Student: I want to learn what makes a small binder better against one particular target, PTS fructose transporter subunit IIA from a Planctomycetota bacterium. Here are the two starting sequences.
Target: MRLIEIIGNDGVVPRLKAQTRDEALMELVNRLIENGRVNEEDREDLLMALLKRESLGATSIGHNVAIPHVKTPLANEFVGVLGRSRDGIDFAEGEDKVHLIILFFSPERAVSGHLRLLAHIGGILNHDGYVRLLLEAEGRNELVDLVRDAERMIFGEDPGPSGPPPDDQGDPVLA
Starting binder: DKLIKMIIFELKEFAFDKDNKIFEKALNEVIKLAKGDFKDESERFKKIAEFLEKIEKEYEEIMKKQ

A model of the two together, with the target as the first chain:
């Protein structure tokens, strides 16, 4: 199971409009709905589940990053979305603004898979080089490529083509 | 640090609620990895992820036999 597979090509919001945690959670859940990854009729229940999980302990992990997540019977598979904020989001009181958010829902029966995904995200997000690259990326395609490359570099196992995408002109270049 | 504490907290919830020796084993190993010496934090998380993948496979085998 790979983070890039959970997010998919359309699961990136390169410029979040939200200014607060609750706005960001809503914006990201709405993106999952738009992409057909979760049902519109489940919106309020999914948001409530995320907020209930946040109340047990904020999912901001430092370094301008948060990973809101929850196990739910409303998810039949792992689904996720990556959001980036240029201006930053007031995610938790008394903490620095969050600029990078990975939101995901886990199936209730995937206990160890859920924990393994958290560890995968931790490996990527505790690599200072990749966090900086993600924050500096031009758009969606570069963000997707960076996640794929980071996961490959840190966790290995797939000997596919590697290397940075040649994209510093705004328009995405797909490999 | 904060993400590792989150993983440990959630793993405790699974081990405690399920009363399952495999999750108790997993908790002990993750705590050991959290205290270990690592070159950088992404290596620590890589080892945690690799171990949890092994646990996932072991758990799936146990559930098939039930």
């Amino acid at each position: 199971m790979r983070l890039i597979e959970i997010i998919g090509n359309d699961g990136v919001v390169p410029r979040l409009k939200a200014q607060t945690r609750d706005e960001a959670l809503m914006e990201l859940v709405n993106r999952l709905i738009e992409n057909g990854r979760v049902n519109e009729e489940d919106r309020e229940d999914l948001l409530m589940a995320l907020l209930k999980r946040e109340s047990l302990g904020a999912t901001s992990i430092g370094h301008n990053v948060a990973i809101p997540h929850v196990k739910t019977p409303l998810a039949n598979e792992f689904v996720g979305v990556l959001g980036r904020s240029r201006d930053g989001i007031d995610f938790a009181e008394g903490e620095d603004k969050v600029h990078l958010i990975i939101l995901f829902f886990s199936p209730e029966r995937a206990v160890s898979g859920h924990l393994r995904l958290l560890a995968h995200i931790g490996g990527i997000l505790n690599h200072d080089g990749y966090v900086r690259l993600l924050l500096e990326a031009e758009g969606r395609n570069e963000l997707v490529d960076l996640v794929r490359d980071a996961e490959r570099m840190i966790f290995g196992e797939d000997p596919g083509p590697s290397g940075p995408p040649p994209d510093d002109q705004g328009d995405p270049v797909l490999a | 640090d904060k993400l590792i504490k989150m993983i440990i907290f959630e793993l405790k919830e699974f081990a405690f609620d399920k009363d399952n020796k495999i999750f108790e084993k997993a908790l002990n190993e993750v705590i050991k990895l959290a205290k270990g010496d690592f070159k950088d934090e992404s290596e620590r998380f890589k080892k945690i992820a690799e171990f949890l993948e092994k646990i996932e496979k072991e758990y799936e085998e146990i559930m098939k036999k039930q």
Which surface of the target does the binder cover?

Tutor: Mostly a helical stretch of the target running from Val111 to Asn126, with Arg53, the loop around Ser60 and Ile61, and the strand residues His69 and Lys71 alongside. It mixes greasy patches (Ile61, Ile67, Leu115, Leu118, Ala119) with charged and polar spots (Arg53, Glu95, Arg116, Ser112). The binder's helices 1 and 3 do most of the covering, while helix 2 adds Phe23 against Val111. Keep in mind that every structure and outcome we discuss is computed, not measured, so experiments could disagree.

Student: Were the binder to carry p.Lys2Glu and p.Leu3Glu together, near the start of helix 1, how would it fare against the template?

Tutor: Likely worse, by the predictions. In the template, Lys2 forms a salt bridge with the target's Glu95 and a hydrogen bond to the backbone of Ser60, while Leu3 sits against Ile61, Ile67 and Gly122. Glu2 keeps only Ile61. Glu3 gains a hydrogen bond to Asn126 but loses Ile67. A plausible reason is that negative charge suits neither Glu95 nor a greasy patch, though the pair can't be separated. The template stays as it is.

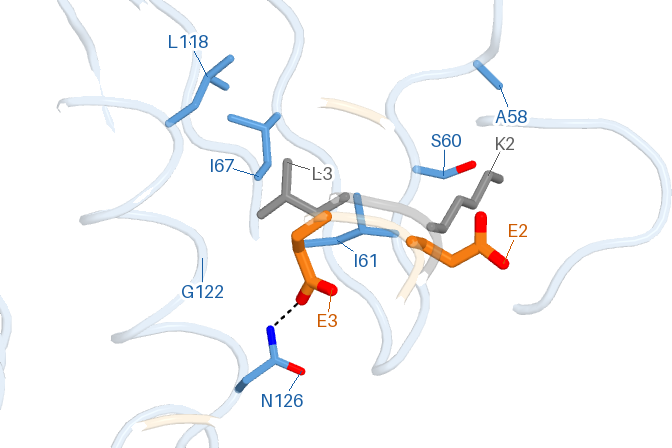
p.Lys2Glu and p.Leu3Glu, with the old side chains in gray, the new ones in orange, and target residues including Ser60, Ile61, Ile67 and Asn126 in blue. Each close-up shows one of several predicted models, with close polar atoms joined by dashes; the text counts only contacts that most of the models share.

Student: What's the verdict on p.Leu11Glu with p.Phe14Trp, further along helix 1?

Tutor: Unfavorable: weaker binding is predicted. Leu11 rests against the target's Leu115, and Glu11 still does, but now a charged side chain faces a greasy one, which may be part of the cost. Phe14 touches Lys71 and Val111; Trp14 keeps only Val111. Neither replacement can be blamed by itself, and the template is unchanged.

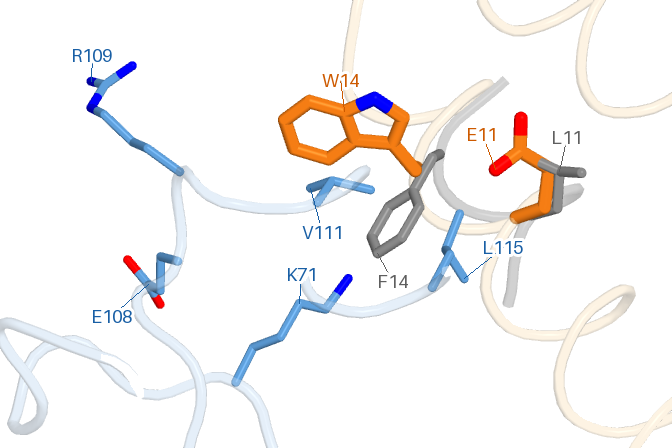
p.Leu11Glu and p.Phe14Trp beside the target's Lys71, Val111 and Leu115.

Student: Compare the variant carrying p.Ile7Phe and p.Ala49Thr with the template: which binds more tightly?

Tutor: The template does, according to the model. Ile7, on helix 1, lies against Leu118 and Ala119, and Phe7 touches the same two residues. Ala49, in the middle of helix 3, only grazes the target, whereas Thr49 settles against Phe155. Those contacts look no poorer, so they don't explain the drop, and the two replacements aren't tested apart here. The template carries on unaltered.

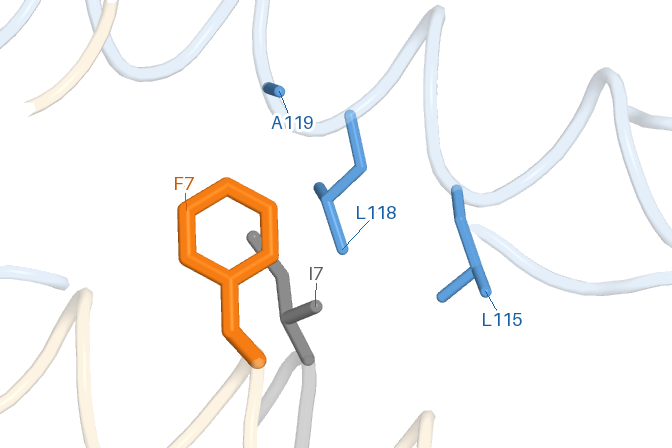
p.Ile7Phe beside the target's Leu115, Leu118 and Ala119.

Student: Were the binder to carry p.Asp1Met, in the loop before helix 1, how would it fare?

Tutor: Likely on par with the template. Neither Asp1 nor Met1 holds a steady contact with the target, which probably explains why the swap matters so little in the prediction. It isn't carried forward.

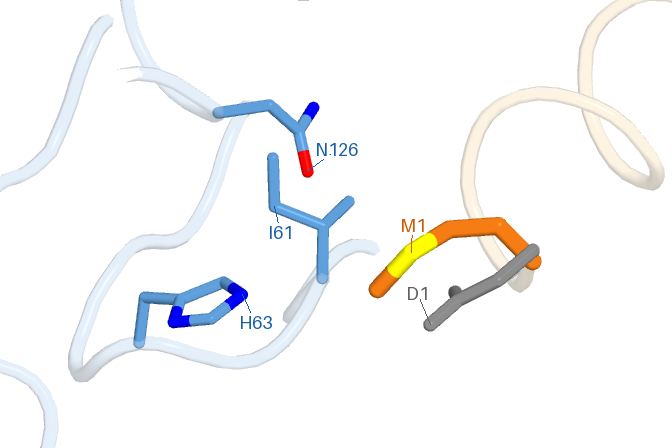
p.Asp1Met, with the target's Ile61, His63 and Asn126 drawn.

Student: What's the verdict on p.Phe14Tyr?

Tutor: Indifferent: no real change is expected. Tyr14 gives up Lys71 but keeps Val111. Tyrosine is still a large aromatic, so it can plausibly fill much the same role as phenylalanine. The template keeps Phe14.

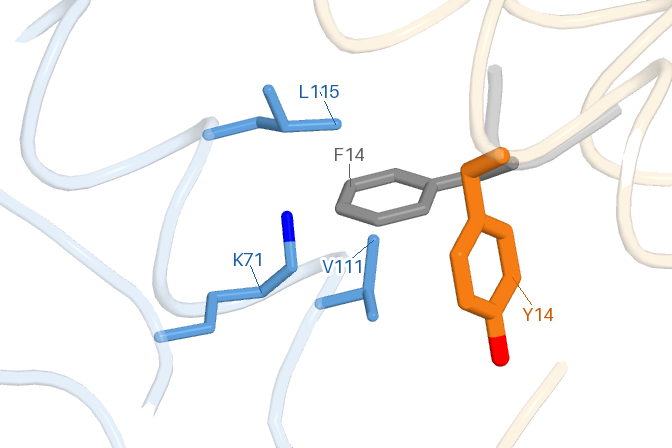
p.Phe14Tyr beside the target's Lys71, Val111 and Leu115.

Student: Now p.Tyr59Glu, towards the far end of helix 3. Which binds more tightly, the variant or the template?

Tutor: The variant, by a plain margin in the predictions. Tyr59 has no steady contact with the target. Glu59 makes hydrogen bonds to Ser112, both to its side chain and to its backbone. The likely gain is a polar partner for a polar residue that had less company before. Glu59 joins the template, and everything that follows is compared with that.

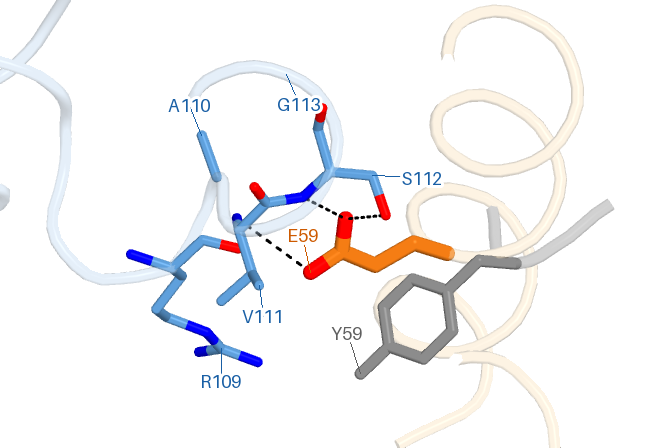
p.Tyr59Glu beside the target's Val111, Ser112 and Gly113.

Student: Were this new template to carry p.Glu10Tyr, in the middle of helix 1, how would it fare?

Tutor: Likely on par. Glu10 has a salt bridge with the target's Arg53 and hydrogen bonds to His69 and His114. Tyr10 swaps these for hydrogen bonds to Arg53 and His69, plus contact with His69, Leu115 and Leu118. One reading is that the lost charge pairing and the new greasy contact roughly cancel. The template keeps Glu10.

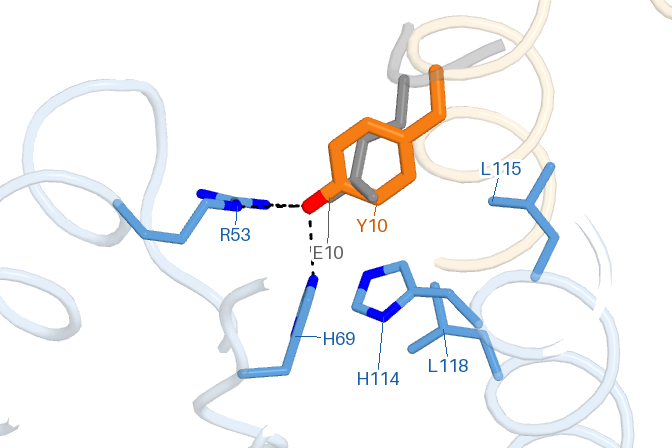
p.Glu10Tyr beside the target's Arg53, His69, His114, Leu115 and Leu118.

Student: What's the verdict on p.Ser42Thr, near the start of helix 3?

Tutor: Favorable: plainly stronger binding is predicted. Ser42 hydrogen-bonds to the backbone of Gly123 and touches His127. Thr42 hydrogen-bonds to Asn126 instead and rests against Ile154. Threonine keeps the hydroxyl and adds a methyl group, which may suit a spot with both a polar and a greasy neighbor. The template now carries Glu59 and Thr42.

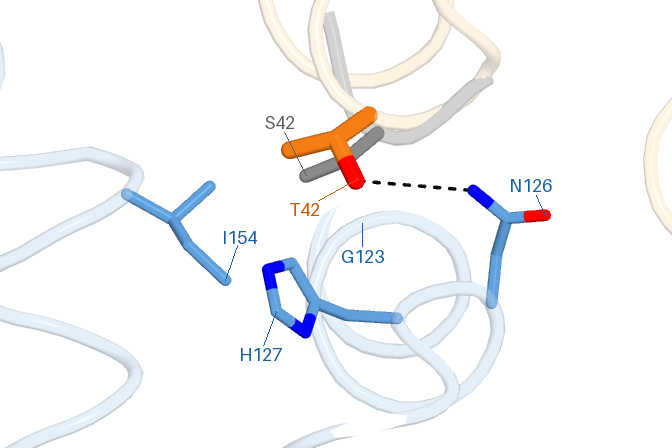
p.Ser42Thr beside the target's Gly123, Asn126, His127 and Ile154.

Student: Compare the p.Ala49Glu variant with that template: which binds more tightly?

Tutor: Neither; the model rates them as equivalent. Ala49 makes only glancing contact, while Glu49 reaches Arg116 and His120 and hydrogen-bonds to His120. The added contacts bring no predicted benefit, and nothing in them shows why. Ala49 remains.

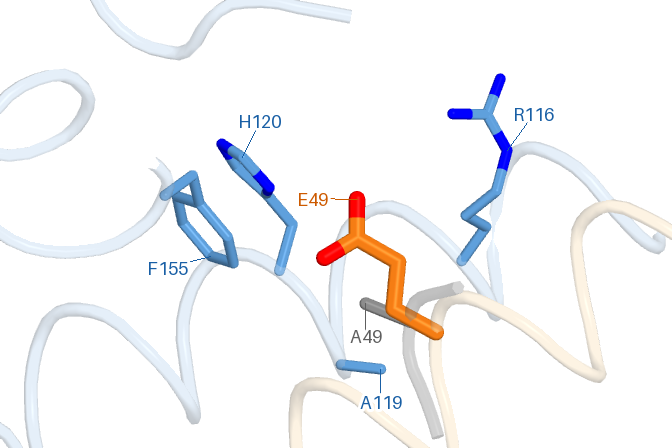
p.Ala49Glu beside the target's Arg116, Ala119, His120 and Phe155.

Student: Were the binder to carry p.Ile55Tyr and p.Glu59Gly, both late in helix 3, how would it fare?

Tutor: Likely far worse. Ile55 merely brushes Ser112, and Tyr55 sits more firmly against it. Gly59, however, has no side chain to replace Glu59's hydrogen bonds to Ser112, and that loss is a reasonable suspect. Since both positions change at once, this variant alone can't prove it. The template stands.

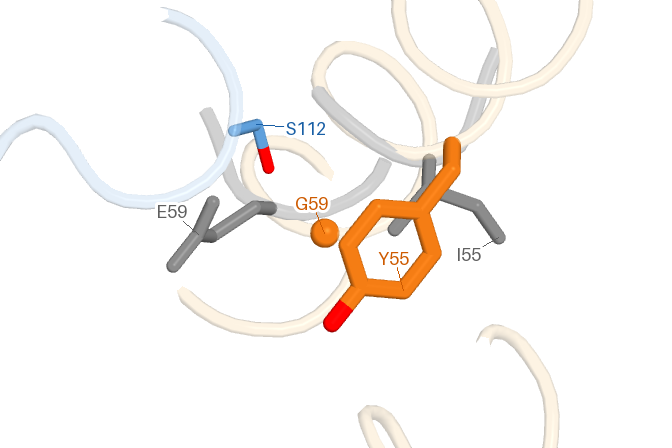
p.Ile55Tyr and p.Glu59Gly beside the target's Ser112, with the old binder laid onto the new pose.

Student: What's the verdict on p.Glu10Tyr again, this time alongside p.Phe23Tyr in helix 2?

Tutor: Favorable: plainly stronger binding is predicted. Tyr10 makes the same exchange as before, giving up the salt bridge for hydrogen bonds to Arg53 and His69 and contact with Leu115 and Leu118. Tyr23 still rests against Val111, as Phe23 does. Tyr10 alone made no real difference earlier, but that was before Thr42 was in place, so the credit can't be assigned. Both tyrosines join Glu59 and Thr42 in the template.

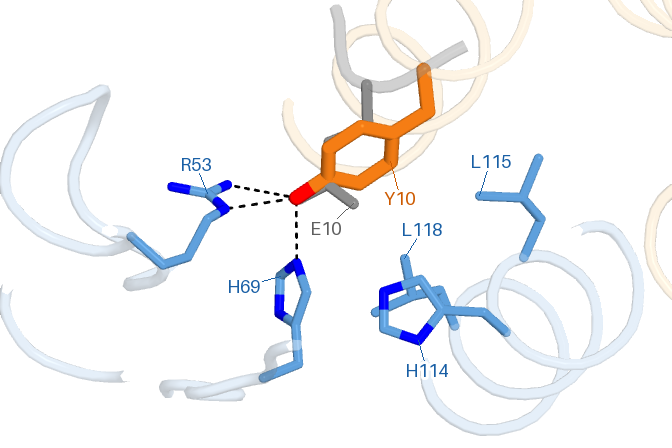
p.Glu10Tyr beside the target's Arg53, His69, His114, Leu115 and Leu118.

Student: Compare a p.Glu59Gln variant with this template: which binds more tightly?

Tutor: The template, by a large predicted margin. Glutamine is nearly the same size as glutamate but lacks its charge, and Gln59 keeps no steady contact with the target: both hydrogen bonds to Ser112 are gone. Here position 59 changes alone, so the result points to a real preference for the acid there. Glu59 stays.

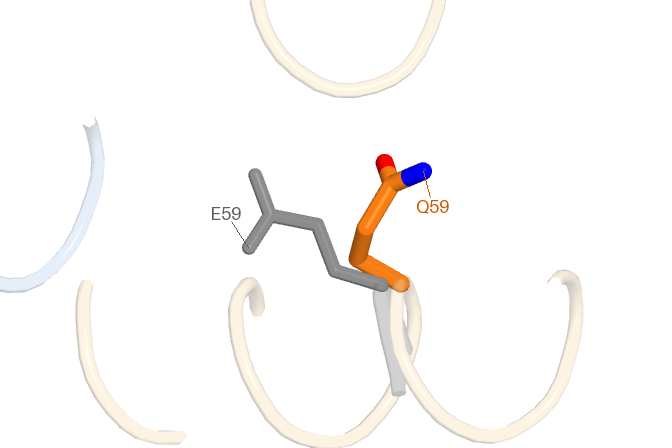
p.Glu59Gln, with the old binder laid onto the new pose and no target residue close enough to be drawn.

Student: Were the binder to carry p.Phe16Ala, in helix 1, and p.Leu52Met, in helix 3, how would it fare?

Tutor: Likely on par. Position 16 has no steady target contact before or after. Leu52 lies against Leu115 and Arg116; Met52 keeps both and adds Ser112. Methionine is also greasy and similar in size, so an even result is unsurprising. Neither replacement is kept.

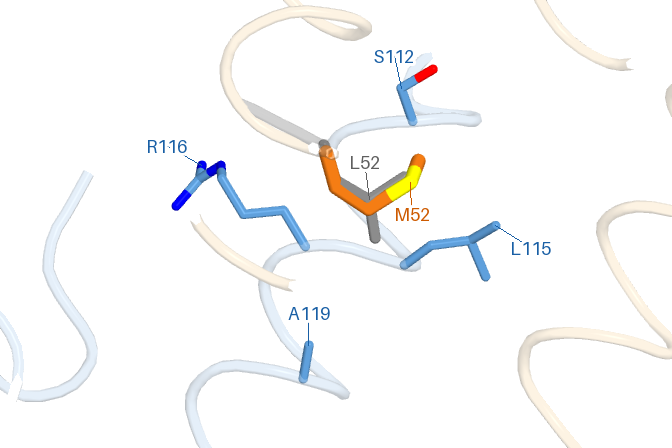
p.Leu52Met beside the target's Ser112, Leu115, Arg116 and Ala119.

Student: What's the verdict on p.Asp1Asn with p.Ile55Ser?

Tutor: Indifferent: no real change is predicted. Asn1 picks up a hydrogen bond to Asn126, while Ser55 loosens the contact Ile55 has with Ser112. These may offset each other, or both may simply matter little. The template is unchanged.

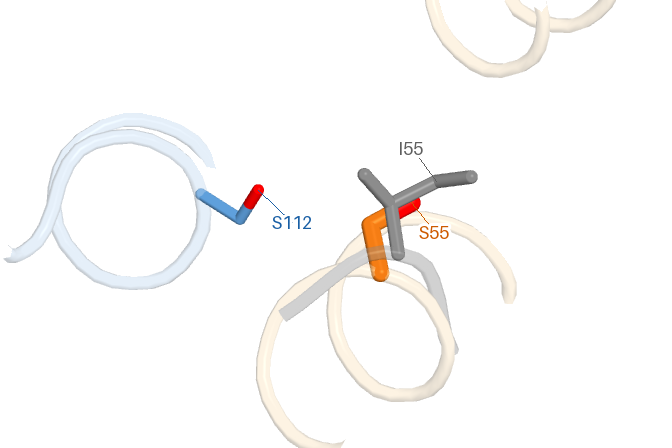
p.Ile55Ser beside the target's Ser112.

Student: And p.Ile55Ser by itself: which binds more tightly, the variant or the template?

Tutor: Neither; they look equivalent in the predictions. Ser55 again has just a light touch on Ser112. With the change isolated, the greasy side chain at 55 appears to contribute little. Ile55 remains.

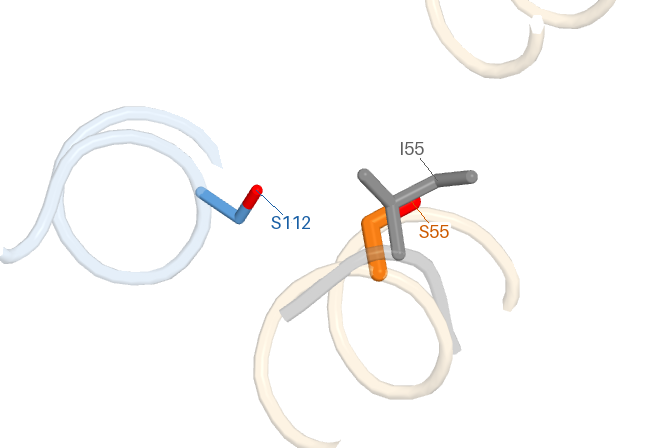
p.Ile55Ser, tested alone, beside the target's Ser112.

Student: Were the binder to carry p.Ala49Glu and p.Leu52Met together, how would it fare?

Tutor: Likely far worse. Glu49 gains a salt bridge with Arg116 and a hydrogen bond to His120, and Met52 again reaches Ser112. Elsewhere, Ile7 loses Leu115 and Ile48 loses Ala119. These contacts don't account for so large a drop, and the pair leaves the cause open. The template holds.

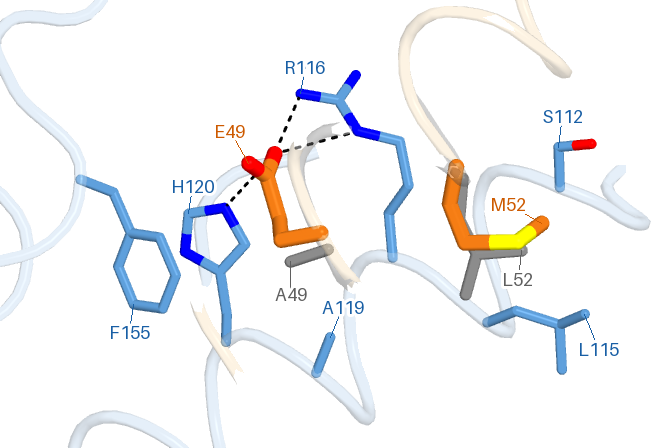
p.Ala49Glu and p.Leu52Met beside the target's Ser112, Leu115, Arg116, His120 and Phe155.

Student: What's the verdict on p.Ala49Glu alone in this template?

Tutor: Unfavorable: weaker binding is predicted. The salt bridge with Arg116 and the hydrogen bond to His120 form again, yet Lys2 loses Ser60, Ile7 loses Leu115 and Lys46 loses Phe155. Perhaps the local gain comes at the expense of contacts elsewhere. The same replacement was neutral before the two tyrosines came in, so its effect seems to depend on its surroundings. Ala49 stays.

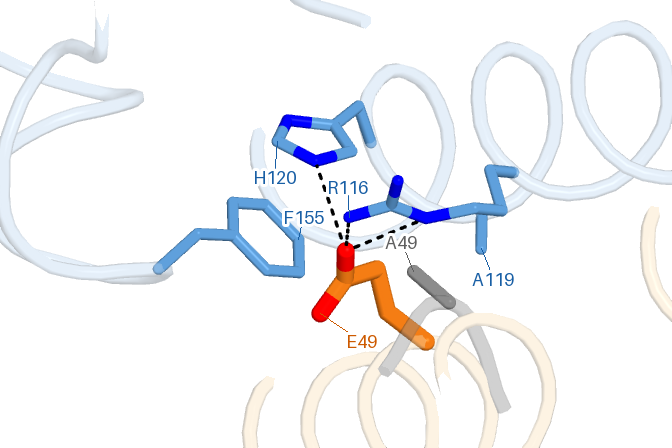
p.Ala49Glu, tested alone, beside the target's Arg116, Ala119, His120 and Phe155.

Student: Compare the p.Lys46Trp variant, in helix 3, with the template: which binds more tightly?

Tutor: Neither; no real difference is predicted. Lys46 hydrogen-bonds to the backbone of Ile154 and lies against Phe155. Trp46 drops the hydrogen bond but keeps Phe155, where an aromatic pairing may make up for the loss. Lys46 is retained.

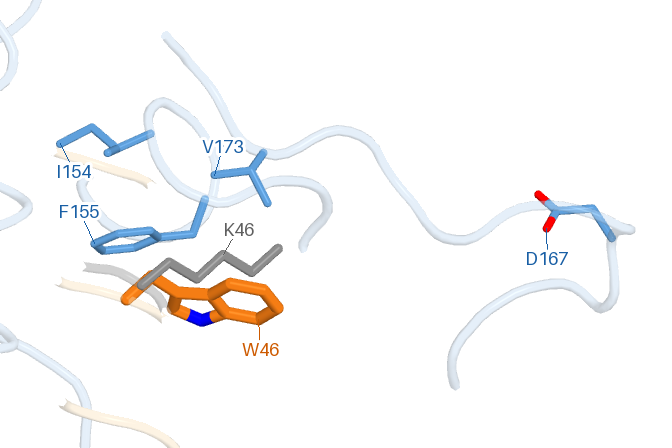
p.Lys46Trp beside the target's Ile154, Phe155, Asp167 and Val173.

Student: So which design comes out on top?

Tutor: The template as it now stands, with p.Glu10Tyr, p.Phe23Tyr, p.Ser42Thr and p.Tyr59Glu. It is predicted to bind far better than the starting binder, and the model is confident in its interface.
Final binder: DKLIKMIIFYLKEFAFDKDNKIYEKALNEVIKLAKGDFKDETERFKKIAEFLEKIEKEEEEIMKKQ

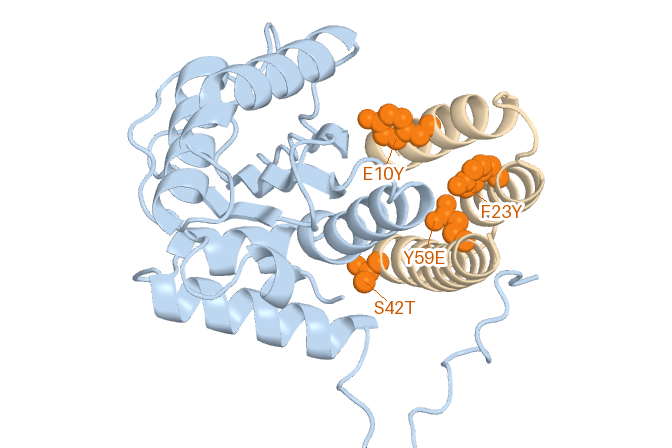
The whole final complex, with the target in pale blue, the binder in pale orange, and the side chains that differ from the start as orange spheres.

Student: What does this target want from a binder, then?

Tutor: The predictions favor greasy side chains on helix 1 facing the target's greasy patches: Leu3 by Ile61 and Ile67, Ile7 by Leu118 and Ala119, and Leu11 by Leu115. Acids at 3 and 11 appear only in losing pairs, so avoiding them is sensible but not proven. Lys2 suits the Ser60 loop, with the same caveat. Position 14 accepts Phe or Tyr.

The clearest lesson is Glu59 against Ser112: Tyr and Gln both do worse there, and Gly fares badly in a pair. Thr42 is favored over Ser beside Asn126 and Ile154. Tyr10 fits among Arg53, His69 and Leu115, though its benefit shows only together with Tyr23.

On helix 3, keep position 49 small. Glu there ranges from neutral to harmful despite its extra contacts, and Thr appears only in a losing pair. Positions 46 and 55 look more forgiving: Trp is tolerated at 46 and Ser at 55. Leu52 can probably become Met, but not alongside Glu49. Above all, a new contact isn't automatically a gain, so judge each replacement by what the whole interface keeps.